User: What surface does this antibody Fv cover on its target, a MerR HTH family regulatory protein from Actinomycetes?

Target: MKQRTRGRTVPTELAALAAGVSAATIRKWASRGRLTRYGSRNKAEYSLDELREILRENAARIAV

Starting design: VH: QVQLQQSGPRLVRPSQTLSLTCAISGDSVSTIGRAWSWIRQSPSRGLEWLGRTVYVEEWLNDYAVSVKSRITVNPDTSRNQFTLQLNSVTPEDTALYYCARGLVKGGVLVPGAFEYWGQGTLVTVSS VL: QSALTQPASVSGSPGQSITISCTGTSSNIGGNDYVNWYQQHPDKAPKVLLYEVSKRPSGVSSRFSGSKSGNTASLTISGLQAEDQADYHCSSRVDLGGTVFGGGTKLTVL

Expert: It covers a mostly helical surface, where leucines and alanines lie beside a short loop and several charged side chains. All structures and outcomes here are computed rather than measured, so real binding may differ. HC and LC mark the binder's heavy and light chains, and numbering is sequential along each chain, not an antibody scheme.

User: Relative to the starting design, is the HC R52V candidate a tighter or a looser binder?

Expert: Looser, by prediction. This CDR-H2 arginine hydrogen-bonds to the backbone of target A18, which a valine side chain cannot do. The candidate has no reliable pose, so the cause is uncertain, and the start remains the running best.

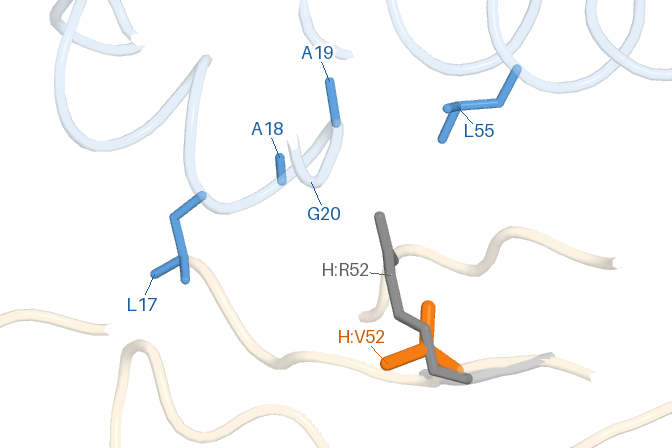
HC R52V laid onto the earlier pose, with the old side chain gray, the new one orange and target residues, including L17, A18 and G20, blue. Dashes in these pictures mark polar contacts in a single prediction; the text follows the consensus of the predictions, so the two can differ.

User: Tighter or looser binding after HC E58Y?

Expert: Looser, in the model. The CDR-H2 glutamate rests against target L48 and forms a salt bridge with target R52, though it also lies near the like-charged target D49. Tyrosine cannot be placed with confidence, but losing the bridge may cost more than relieving the repulsion returns.

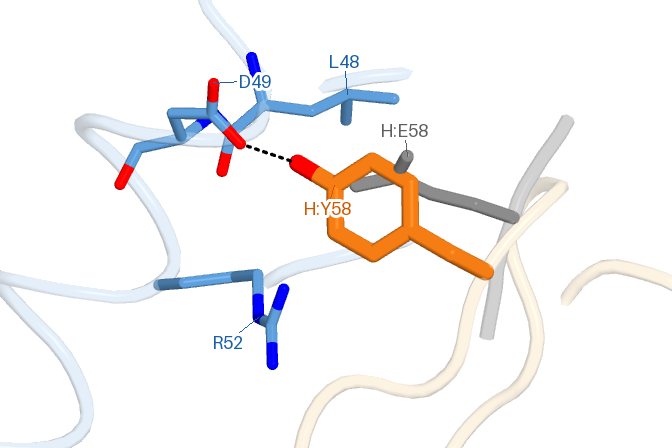
HC E58Y beside target L48, D49 and R52.

User: Does the LC L96Q candidate gain or lose affinity compared with the running best?

Expert: It loses predicted affinity. This CDR-L3 leucine hydrogen-bonds to target N58 through its own backbone. Glutamine could in principle do the same, and with no dependable pose, the contacts leave the loss unexplained.

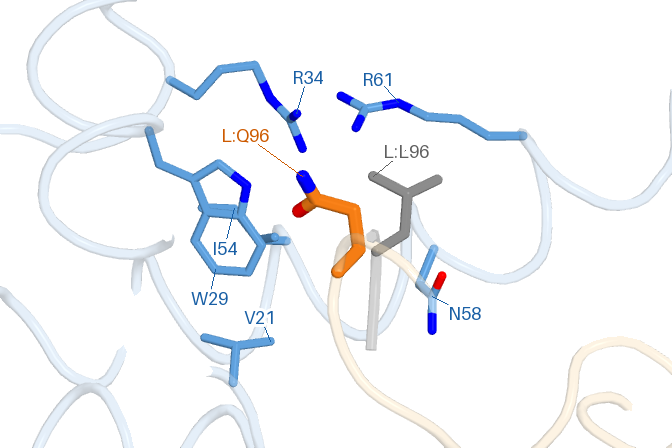
LC L96Q laid onto the earlier pose, near target V21, W29 and N58.

User: Would you expect HC R52S to destabilise the complex?

Expert: Yes, the complex is predicted to be less stable. Serine is probably too short to reach the target A18 backbone as arginine does, although the candidate's binding geometry is too uncertain to confirm that.

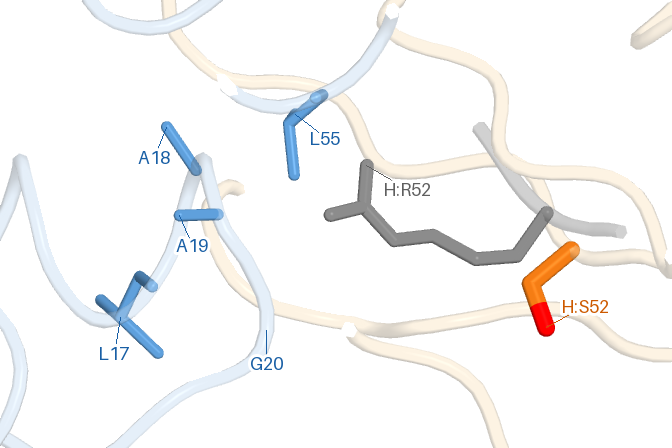
HC R52S with target L17, A18 and G20.

User: Is binding preserved in the HC I32W candidate?

Expert: No, predicted binding is reduced. The CDR-H1 isoleucine only grazes target L14. Tryptophan offers more surface but yields no trustworthy pose, and its rigid rings may be too bulky here.

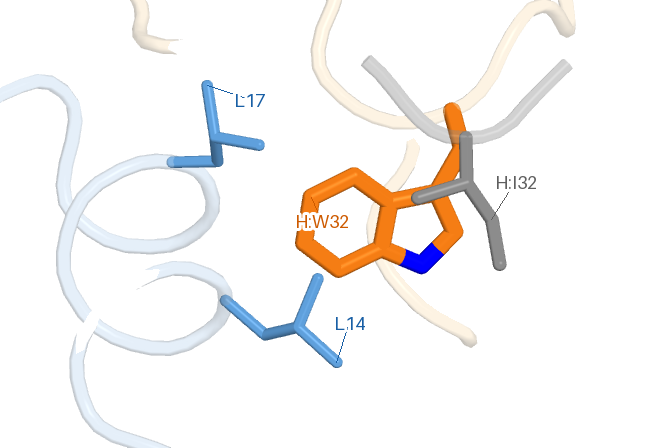
HC I32W near target L14 and L17.

User: Is HC L109I a tighter or a looser binder than the running best?

Expert: Tighter, as modelled, and it becomes the running best. Both isomers pack from CDR-H3 against target L17, but the pose shifts. HC I32 now meets target L14, HC V56 meets target L48, and LC D95 meets target V21. In exchange, hydrogen bonds from HC R52 to target A18 and from the HC E57 backbone to target R8 disappear, as does HC E58's contact with target L48. The benefit may come from this resettling more than from the side chain's own contact.

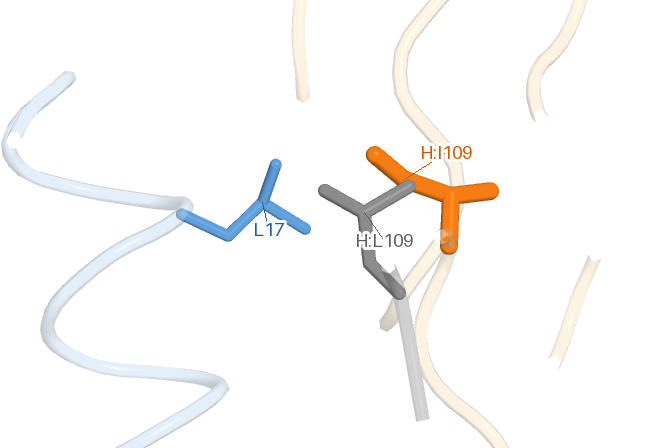
HC L109I at target L17, with the old binder laid onto the new pose.

User: Tighter or looser after LC R93F?

Expert: Far tighter, by prediction, so this change is carried forward too. The CDR-L3 arginine touches target G20 and hydrogen-bonds to its backbone. Phenylalanine gives up that bond but lies across target G20, V21 and S22. A flat ring plausibly suits this loop, where glycine leaves the backbone accessible, and it avoids the cost of partly burying a charge.

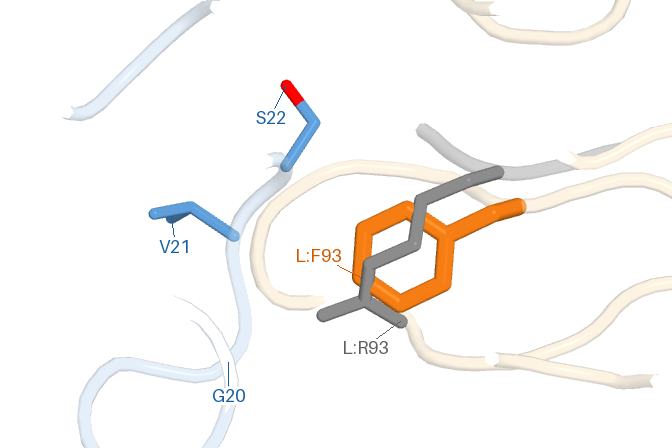
LC R93F with target G20, V21 and S22.

User: Explain whether HC V56I gains or loses affinity.

Expert: Neither; computed affinity is conserved, and the running best keeps valine. In CDR-H2, valine contacts target A18 and L48, while isoleucine also reaches target L14 and L17. The extra methyl group seems to fit, but touching more residues brings no evident benefit.

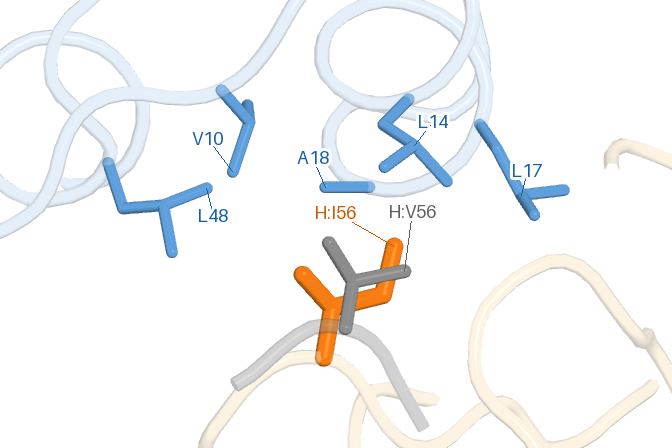
HC V56I among target L14, L17, A18 and L48.

User: Would HC I32L destabilise the complex?

Expert: No, stability is expected to stay about the same, and the change is not kept. Leucine sits against target L14 just as isoleucine now does, suggesting that either aliphatic shape serves.

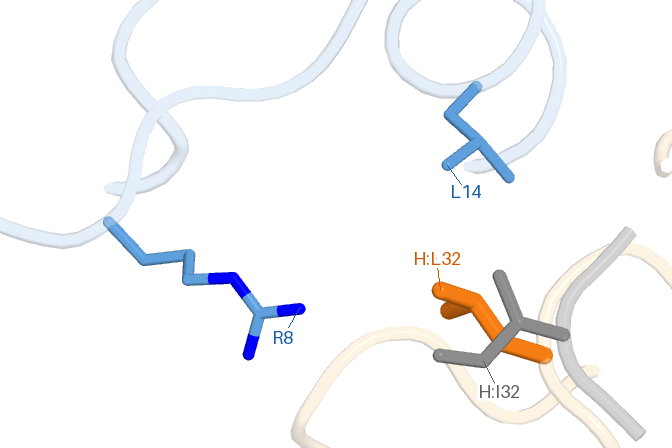
HC I32L near target R8 and L14.

User: Is binding preserved with HC I109F?

Expert: No, it is reduced in the model. Phenylalanine retains isoleucine's contact with target L17, but neighbouring HC V108 comes off target L14. The larger ring may disturb how CDR-H3 sits on the helix.

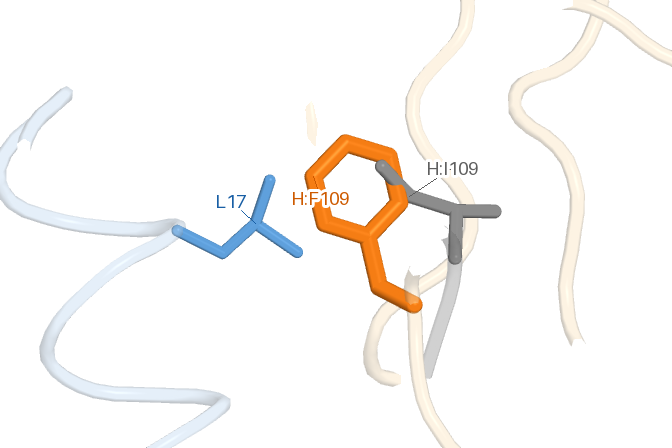
HC I109F beside target L17.

User: Relative to the running best, is HC R52A tighter or looser?

Expert: Neither; predicted affinity roughly matches, and arginine stays. In the running best it hydrogen-bonds to the backbone of target L17. Alanine makes no lasting contact, and HC V56 loses target L48, so that hydrogen bond appears dispensable in this design.

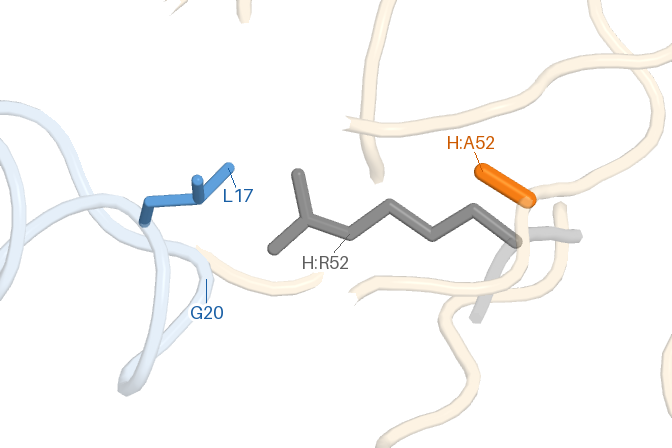
HC R52A near target L17 and G20.

User: And after HC R52V, this time on the current running best?

Expert: Far looser, by prediction. Valine also gives up the bond to target L17 without a stable replacement, and HC I32 parts from target L14. Since alanine is tolerated, the missing bond alone cannot explain this. Valine's branching close to the backbone may distort the loop.

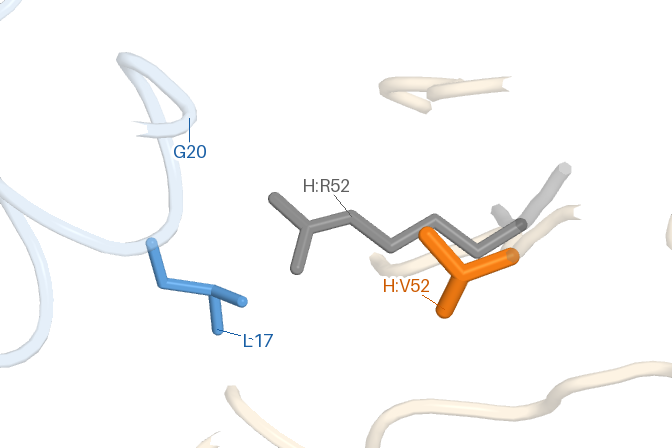
HC R52V near target L17 and G20.

User: Does HC I32Y gain or lose affinity?

Expert: It loses modelled affinity. Tyrosine contacts target L14 as isoleucine does, but HC V56 no longer reaches target A18. Together with tryptophan, this suggests that large aromatics fit poorly here.

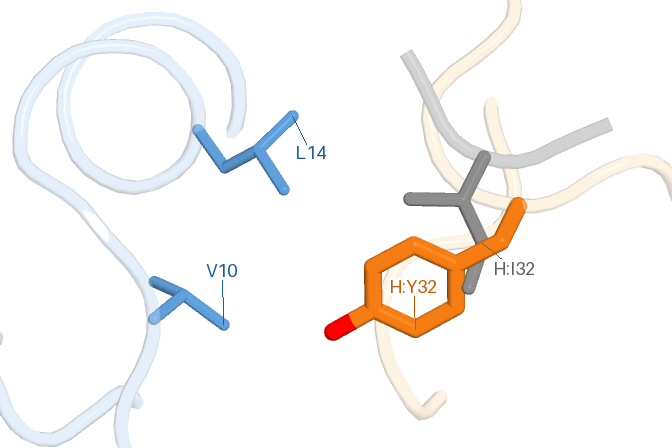
HC I32Y with target V10 and L14.

User: Would you expect HC E57V to destabilise the complex?

Expert: No, predicted stability is about level, so the running best stands. This CDR-H2 glutamate lies against target R8 and L48 and forms a salt bridge with the former. Valine keeps both packing contacts, while HC V56 loses target L48. The bridge apparently adds little, as is common for exposed charge pairs.

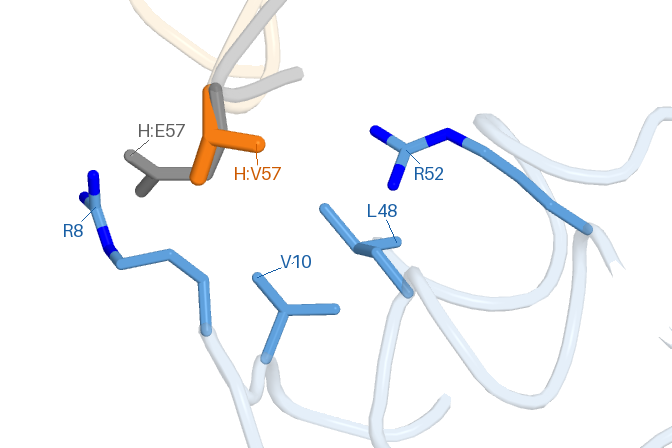
HC E57V among target R8, V10, L48 and R52.

User: Is binding preserved in the HC I109S candidate?

Expert: Yes, essentially preserved in the prediction, though isoleucine is retained. Serine only brushes target L17, which isoleucine packs against. Since leucine and phenylalanine both make that contact yet fare worse than isoleucine, fitting the loop may matter more here than burying surface.

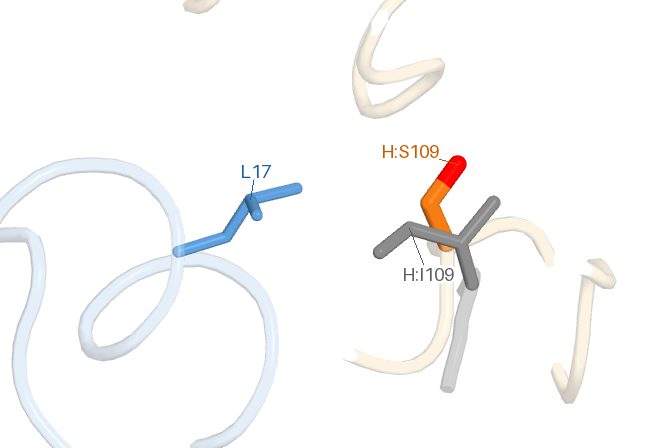
HC I109S beside target L17.

User: Is the HC L60F candidate tighter or looser than the running best?

Expert: Tighter, as computed, making it the new running best. At this CDR-H2 position, leucine contacts only target A18, whereas phenylalanine spans target A18, L48 and R52. The ring probably fills the space between the helices better. Nearby, HC V56 trades target L48 for V10, HC E58 regains target L48, and the HC W59 backbone hydrogen-bonds to target R52. HC V108 loses its contact with target E13, and LC Y34 its hydrogen bond to the target A23 backbone.

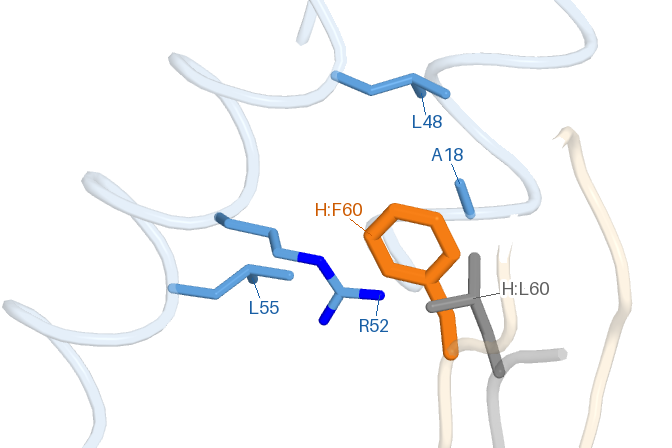
HC L60F with target A18, L48, R52 and L55.

User: Tighter or looser binding after HC V56F?

Expert: Far looser, in the model. Valine nestles among target V10, L14 and A18, and phenylalanine swaps the first for target L48. HC E58 loses target L48, HC W59 its bond to target R52, and HC I32 its contact with target L14. Gains for HC R52, HC V108 and LC Y34, at target L17, E13 and A23 respectively, do not compensate. The ring likely crowds its neighbours.

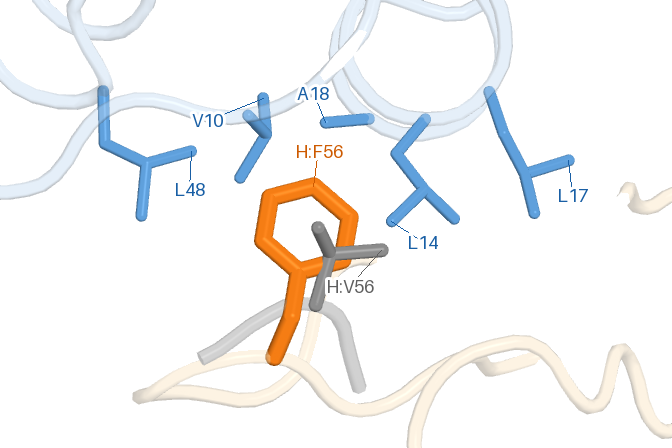
HC V56F among target V10, L14, A18 and L48.

User: Explain whether HC E57S gains or loses affinity.

Expert: Neither; expected affinity is conserved, and glutamate stays. It now touches target R8 and L48 without a salt bridge, and serine keeps only the former contact. As with valine, the position seems permissive.

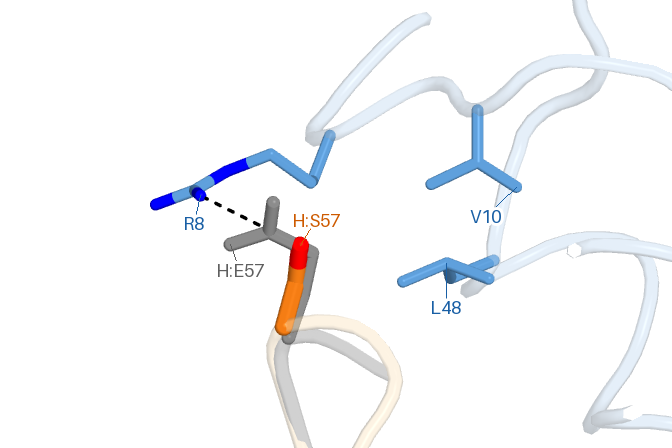
HC E57S near target R8, V10 and L48.

User: Which design comes out best overall?

Expert: The one carrying HC L60F/HC L109I/LC R93F. It is predicted to bind far better than the start, and its interface is modelled with confidence.

Final design: VH: QVQLQQSGPRLVRPSQTLSLTCAISGDSVSTIGRAWSWIRQSPSRGLEWLGRTVYVEEWFNDYAVSVKSRITVNPDTSRNQFTLQLNSVTPEDTALYYCARGLVKGGVIVPGAFEYWGQGTLVTVSS VL: QSALTQPASVSGSPGQSITISCTGTSSNIGGNDYVNWYQQHPDKAPKVLLYEVSKRPSGVSSRFSGSKSGNTASLTISGLQAEDQADYHCSSFVDLGGTVFGGGTKLTVL

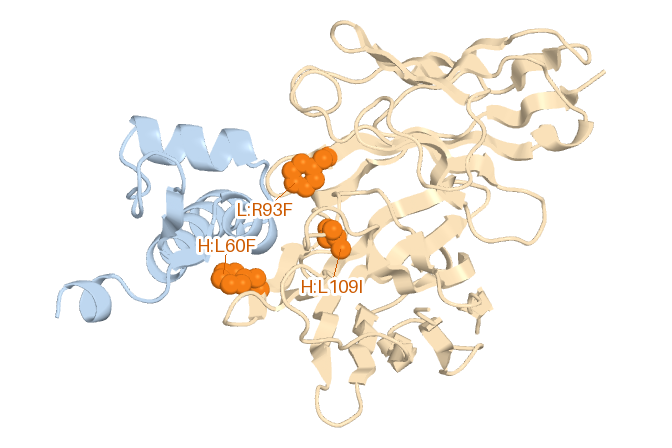
The whole final complex, with the target pale blue, the binder pale orange and the side chains of HC L60F/HC L109I/LC R93F as orange spheres.

User: What does this target want from a binder?

Expert: The predictions favor phenylalanine at two places: LC 93, across the target's G20 to S22 loop, and HC 60, against target A18, L48 and R52. Along target L14, L17 and A18, they favor modest aliphatic side chains, with isoleucine or leucine at HC 32 and valine or isoleucine at HC 56. Isoleucine suits HC 109, though serine does about as well.

Polar contacts surround that packing. HC E58 bridges to target R8 and R52 in the final model, while LC D95 hydrogen-bonds to target S22 and T25, and LC L96 lies against target V21 and N58. HC E58 and LC L96 look worth keeping, though each is compared with only one alternative, and LC D95 is untested. HC 57 needs no charge.

The predictions argue against large aromatics at HC 32, 56 and 109, and against tyrosine at HC 58. At HC 52, arginine works and alanine is tolerated in a later design, but valine is disfavored in both settings and serine in the starting design. Added bulk appears to pay only where the surface has room for it.